The binder, a nanobody, covered a surface of helices and loops on a molluscan DDE Tnp4 domain-containing protein, where aromatic and aliphatic side chains lay among lysines and glutamates. All structures and changes in binding described here came from computation, and none was measured.

Target sequence, possibly one domain of the full protein: MNNIKFPTSQEEFRNIKEGFYRIAEFPNVIGAIDGTLIPILAPGEDEEAYVCRKNFHAINVQAICESNLRFTNVVCRWPGATHDAFVLSQSKIPEHLEGTLEGWLLGDSGYPLKKWLMTPLANPVLEKEIKYNQAHIKTRNTIERAFGVLKSRFR

Starting nanobody: EVQLVESGGGLVQPGGSLRLSCAASGRLSLTDILAWFRQAPGQEREFVAGIALLNGGTLYADSVRGRFTNSRDNSKNTLYLQMNSLRAEDTAVYYCAAIDSLLYYDSLDPSDVDYWGQGTLVTVSS

Co-folded model of the target and the binder:
């Protein structure tokens, strides 16, 4: 049985962090997060809410994955015009992570910085800041690859 | 160049609480980590708690998790360590430390520290 389950134990978190660390040595990563647009037929009501930025009808699917592309969380109930940061704010993820957090998610610049969510620096100047962004981009690319797999299964 | 000045050490009874402060000055980057280490007599320095400057994310040594809270006042550029439920084994000199990139925050090793404070003594004794 396929089962999407957000990690809860220290051992699970450690294994996830080790997997991400192997990509670009970004420490303490417990997930890569992003939204993706899944095309739908035009709904009968509230059609404009479902027209996404690419001008077709969609839902905004937010997901979190591990370094092996396995999803640990999926939210698939929001119209395609919905911003990623809002989808996150309405999920159970902030409640789970704002307690005794054991790491951080990597999200793109569309997400807010949180104790449990790292985003790229907007204006890196120092070499260590540039290296941070390079490691962040390479590590977060995991969720783009996971979406590629996901979308290849929809027709 | 970063300068770190600790304060708040002292004598406290077992079960008591103490709050350490670390005033940081000089040039810090958003990718830096501020941390507390401690050294008991005859022991090597060990990691206690860290905070990433970028997002305020924290990490704790197992021996202090749930009892100590690391926090930062961005407006005053000050790092705090709230120590609750203190035990005799918490007796040590506590050092504020700066680590010059969170990407090097993988070992929690004293050798990775770029800047040290002078230390403040905490004694837990009846």

Residues were numbered sequentially along each chain, not by an antibody scheme. Each step mutated the template, meaning the best binder so far, which at first was the starting nanobody.

## Step 1

With N55D, D100Q and D106W, the nanobody was a far poorer predicted binder and had no reliable placement on the target. In CDR2, N55 had hydrogen bonded to the backbone of target K114 and K115. In CDR3, D100 had formed a salt bridge with target K128, and D106 had rested against target Y21. Aspartate lacks asparagine's donor group and glutamine lacks a charge, so either polar link might have failed. The template was kept.

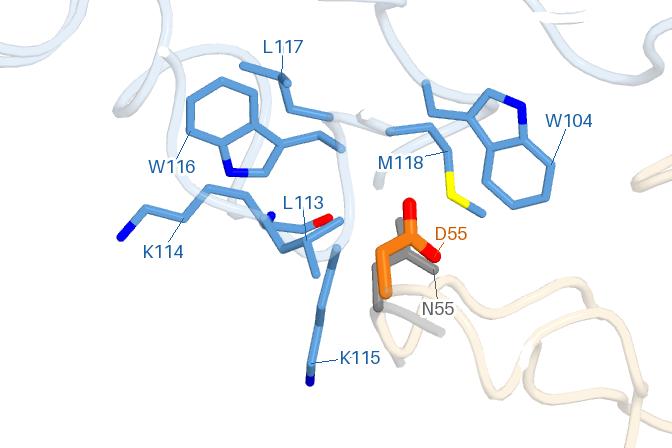
N55D near target K114, K115 and M118, with the variant laid onto the template's pose; the old side chain is gray, the new one orange and the target's residues blue. Here and below, any dashes link polar atoms that lie close in one sampled model; the discussion ignores those that don't recur across predictions.

## Step 2

T31F, L54W and S101T were strongly disfavored by the calculation, leaving the binding mode uncertain. T31 in CDR1 had lain against target E129 and Y132, L54 in CDR2 against target L113, M118, L121 and Y132, and S101 in CDR3 against target K128. Two new aromatic rings may have crowded the space around that tyrosine. None of the mutations was retained.

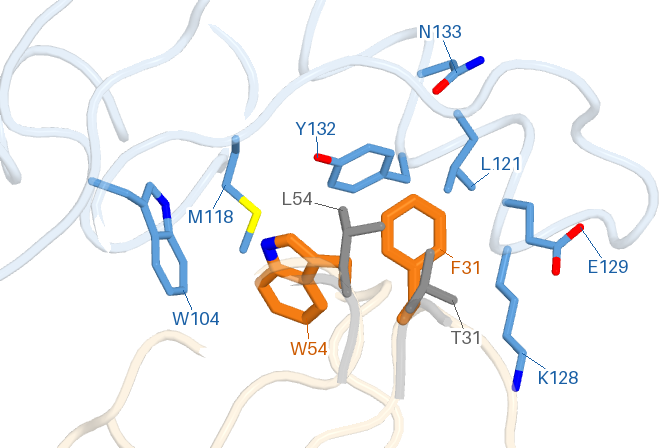
L54W and T31F overlaid on the template's pose, near target L121, E129 and Y132.

## Step 3

The predicted effect of A52G, N55R and D106A was strongly negative, and no dependable complex emerged. Glycine removed the CDR2 methyl group that had touched target W104, and alanine shortened the side chain facing target Y21. Arginine replaced the compact amide of N55 with a long cation beside target K114 and K115, plausibly a mismatch in both size and charge. The template stood.

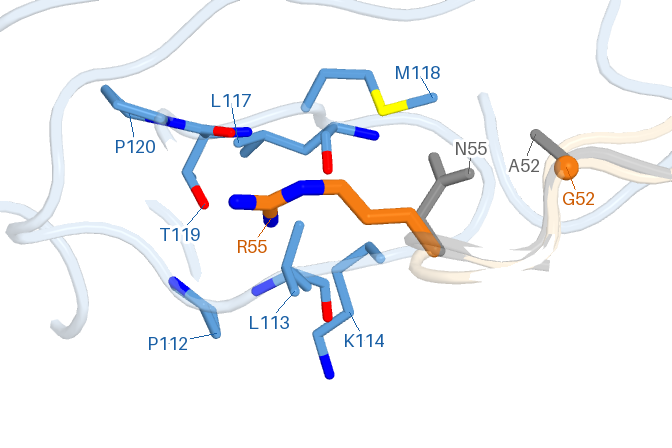
N55R and A52G superimposed on the template's pose, with target L113, K114 and M118.

## Step 4

A52Y, N55A and S101P gave what was expected to be a much weaker binder, with no well-defined position on the target. Tyrosine needed far more room than A52 had occupied beside target W104, alanine could not supply the side-chain hydrogen bonds of N55, and proline constrained CDR3 near target K128. Any of these could have contributed, and all were dropped.

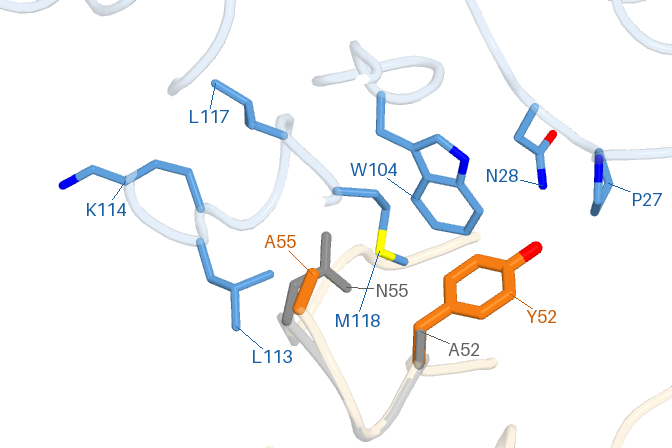
N55A and A52Y laid onto the template's pose, near target W104, K114 and M118.

## Step 5

After S29L, G57N and Y105K, the modelled interface deteriorated and could not be located with confidence. Leucine removed the CDR1 hydroxyl of S29, a residue that had hydrogen bonded to target E129. G57 in CDR2 had only grazed target W104 and K115, and Y105 in CDR3 had brushed target P27, so their contacts explained little. The template was unchanged.

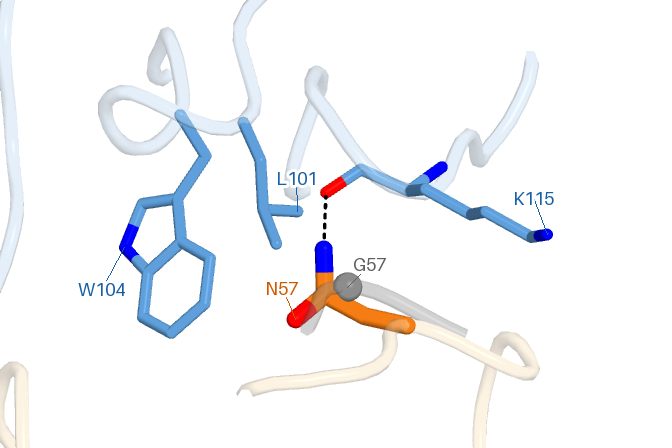
G57N beside target L101, W104 and K115.

## Step 6

N55F alone produced a far poorer predicted binder, without a trustworthy arrangement of the two chains. Besides bonding to the target backbone, N55 had fitted against target K114, K115 and M118. A phenyl ring offered more nonpolar surface but no hydrogen-bonding group. This isolated loss, which was not carried forward, suggested that the site needed the amide, its small size, or both.

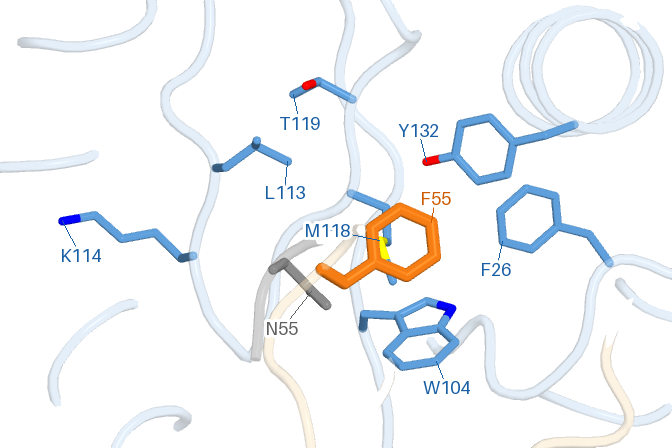
N55F overlaid on the template's pose, among target L113, K114 and M118.

## Step 7

The calculation heavily disfavored T31E, D32Q and G56N and found no convincing docking position. In CDR1, glutamate put a negative charge where T31 had touched target E129, while glutamine removed the charge that had paired D32 with target K128. G56 in CDR2 had scarcely met target K115. Repulsion between the glutamates was one possible cause. The template stayed.

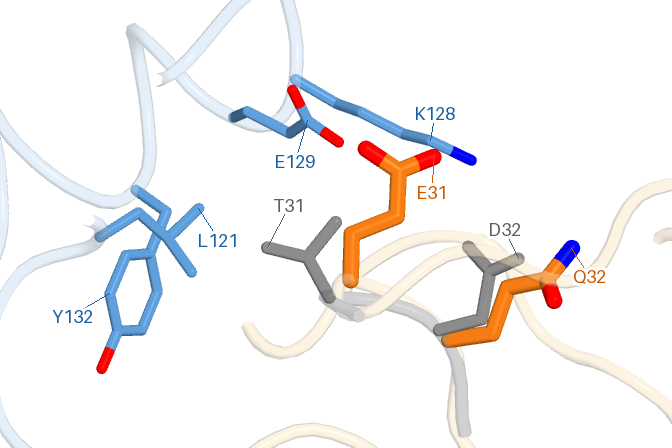
T31E and D32Q placed on the template's pose, near target K128, E129 and Y132.

## Step 8

With T58P, the modelled interface improved. Threonine at this CDR2 position had hardly reached target L101, whereas proline settled against it. Binder L59 and L102 also gained contact with target W104, although binder S101 left target K128 and framework R65 came close to the like-charged target K17. Proline's nonpolar ring suited a leucine neighbor, and its rigidity may have steadied the loop. This variant became the template.

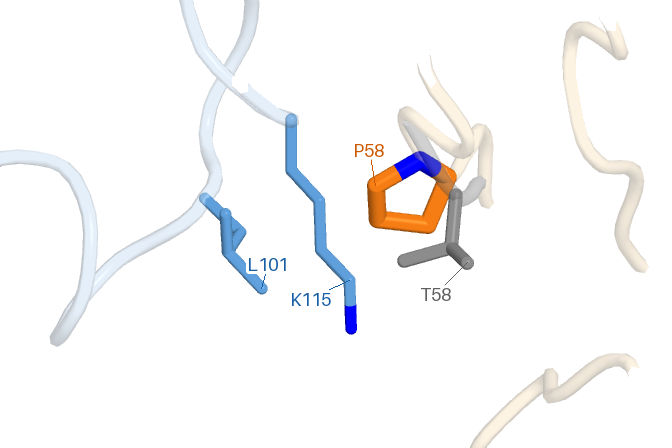
T58P with target L101 and K115.

## Step 9

N55W, L59Y and D100E had a large negative predicted effect, and the binder's placement became unreliable. Tryptophan put a bulky ring where N55 had bonded to the backbone of target K114 and K115. Tyrosine enlarged L59, which had fitted against target N28 and W104, and glutamate lengthened the acid paired with target K128. The result resembled N55F but could not be assigned to one mutation. The T58P template remained.

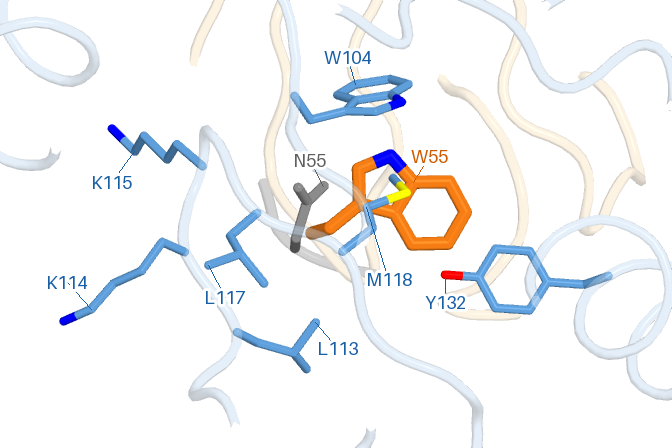
N55W superimposed on the template's pose, near target K114, K115 and M118.

## Step 10

The variant carrying S29G, L54I and N55D was expected to be a much weaker binder and had no clear binding mode. S29 had by now been only lightly in touch with target L126, K128 and E129, while L54 had lain against target L113, L121 and Y132. As in step 1, aspartate put a carboxylate at position 55, probably a poor partner for backbone carbonyls despite the lysines nearby. All three were discarded.

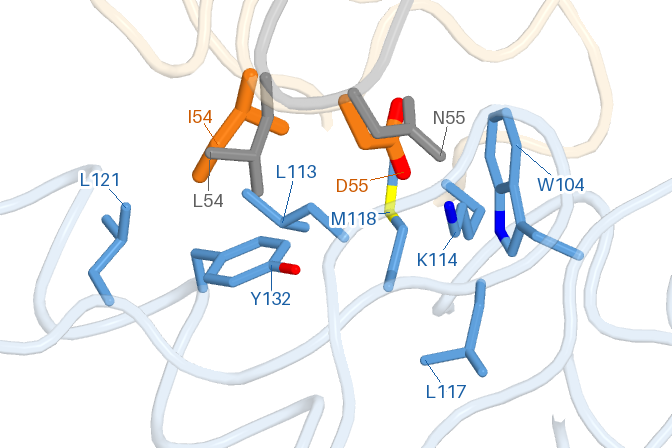
N55D and L54I laid onto the template's pose, with target K114, M118, L121 and Y132.

## Step 11

L54I, G56Y and P58E made a poorer predicted binder. I54 kept contact with target L121 and Y132 and traded target L113 for M118, while Y56 merely skimmed target K115. E58 formed a salt bridge with that lysine in place of proline's contact with target L101. Meanwhile, framework D62 and R65 lost their salt bridges to target R14 and E102, and R65 moved away from target K17. The new ion pair apparently did not repay the losses, and the template was retained.

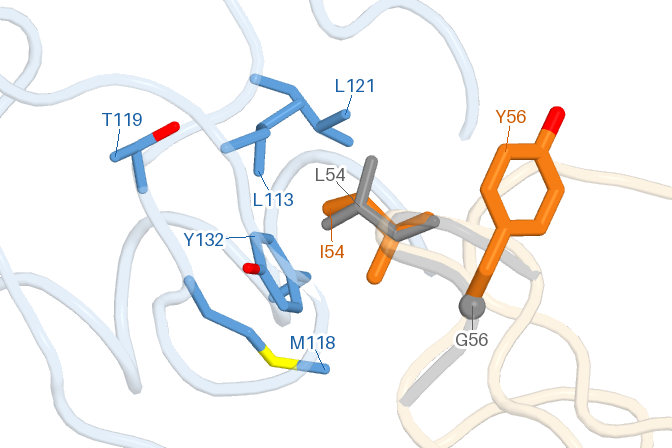
L54I and G56Y, with target L113, M118, L121 and Y132.

## Step 12

On its own, T31V was strongly disfavored by the calculation, which no longer placed the binder reliably. Valine nearly matches threonine in shape but has a methyl in place of the hydroxyl. T31 had touched target E129 and Y132 without an identified hydrogen bond, so contacts did not explain the size of the loss. The hydroxyl may have supported CDR1 or suited the polar surroundings. Threonine stayed.

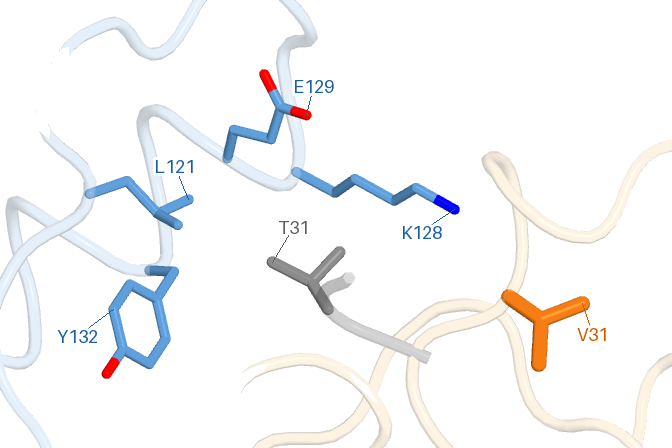
T31V overlaid on the template's pose, near target E129 and Y132.

## Step 13

The predicted effect of G56N, P58T and L59V was negative. N56 made fuller contact with target K115, but the restored T58 no longer lay against target L101 and only brushed target E102 and G103. The shorter V59 kept target N28 and lost target W104. Both losses reversed gains from step 8, suggesting that this nonpolar packing mattered. The template was kept.

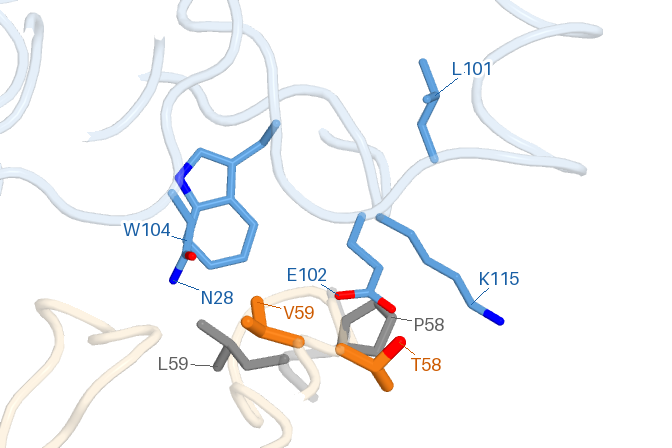
P58T and L59V near target N28, L101 and W104.

## Step 14

Together, D32F, L54I and S101L yielded a better predicted binder. F32 gave up the salt bridge to target K128 and only grazed it, and I54 retained just target Y132. Binder S101 had lacked a steady contact, but its leucine replacement nestled among target F26, P27, W104, M118 and Y132.

Binder L102 shifted from target P27 and W104 to target K131 and A135, binder Y104 picked up target P27, and binder D100 lost a backbone hydrogen bond to target K128. Filling the hydrophobic patch was the likeliest source of the gain, although no variant isolated S101L. All three mutations entered the template.

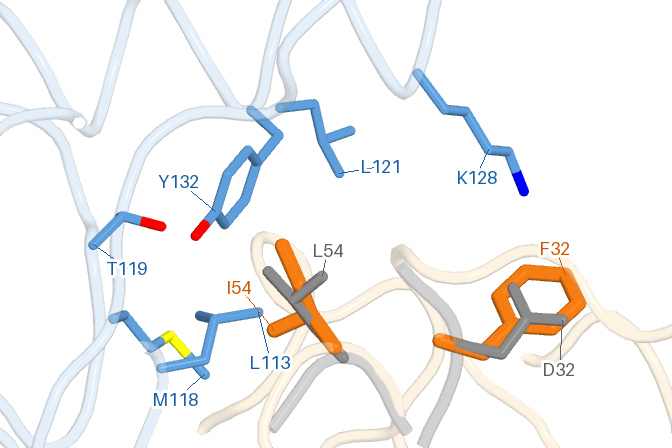
L54I and D32F, with target L121, K128 and Y132.

## Step 15

N55D, P58H and Y105W caused the modelled interface to deteriorate sharply. The binder took up a different position, in which none of the new residues held a steady target contact. Previously, N55 had hydrogen bonded to the backbone of target K114, P58 had touched target L101 and bonded through its backbone to target N28, and Y105 had skimmed target Y21. Changing both CDR2 anchors probably unseated the loop. The template stood.

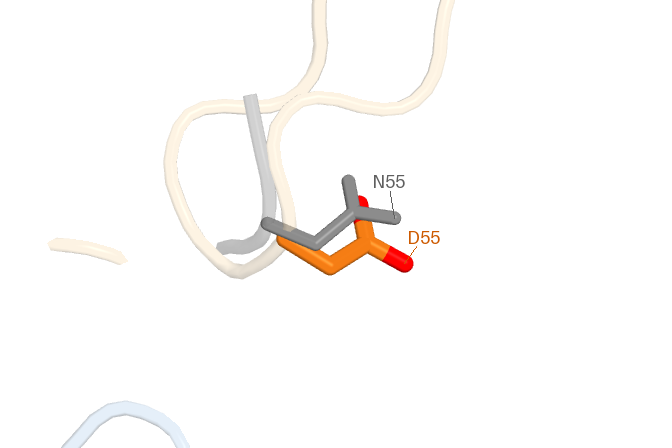
N55D with the old binder laid onto the new pose, where no target residue is close enough to be drawn.

## Step 16

F32R, tested alone, was expected to be a far weaker binder, and its location on the target was uncertain. Phenylalanine had made only glancing contact with target K128, so little direct packing was at stake. Arginine's positive charge may have repelled that lysine, which would fit the acid and the neutral ring accommodated here earlier. F32 was retained.

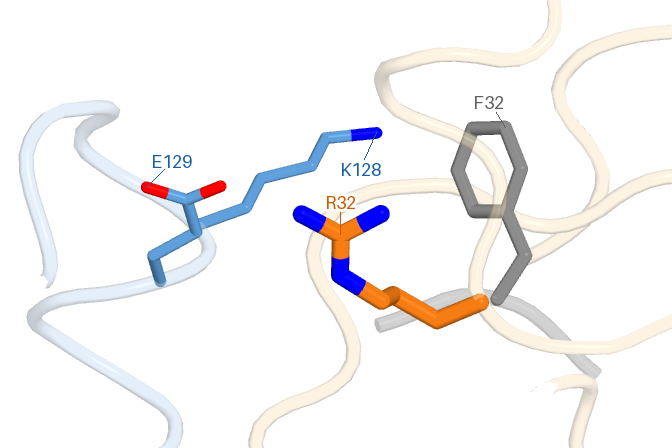
F32R placed on the template's pose, beside target K128 and E129.

## The best design

The step 14 template, carrying D32F, L54I, T58P and S101L, was the best overall. It was a far better predicted binder than the starting nanobody, with a confidently modelled interface.

Final sequence: EVQLVESGGGLVQPGGSLRLSCAASGRLSLTFILAWFRQAPGQEREFVAGIALINGGPLYADSVRGRFTNSRDNSKNTLYLQMNSLRAEDTAVYYCAAIDLLLYYDSLDPSDVDYWGQGTLVTVSS

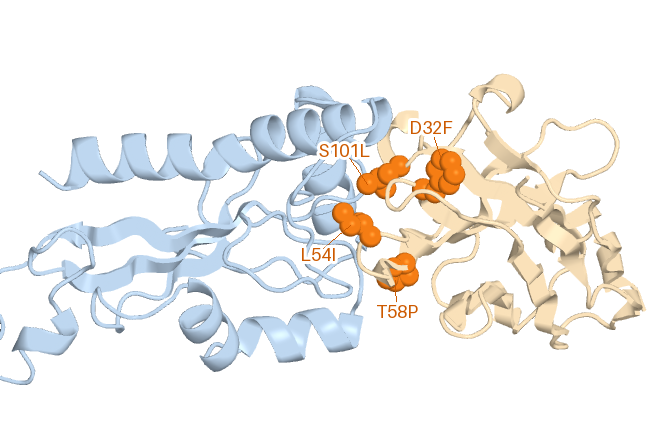
The whole final complex, with the target pale blue, the binder pale orange and the side chains that differ from the start as orange spheres.

## What this target wanted

The predictions favored a nonpolar center, with binder L101 against target F26, P27, W104, M118 and Y132, flanked by binder L102 and Y104. In CDR2, they favored proline at 58 against target L101. The best design also kept a small A52 and an aliphatic L59 at target W104, and I54 at target Y132. Around the edge, binder D62, R65 and D114 paired with target R14, E102 and K128, respectively.

The calculation also favored keeping two compact polar residues on the binder: N55, which bonded to the target backbone, and T31 beside target E129 and Y132. Every variant that replaced either was a far poorer predicted binder, including the single mutations N55F and T31V. The predictions further argued against arginine at binder position 32 near target K128 and, less certainly because mutations came in groups, against large aromatics at 52 or 54 and against trading the packing of P58 for a salt bridge.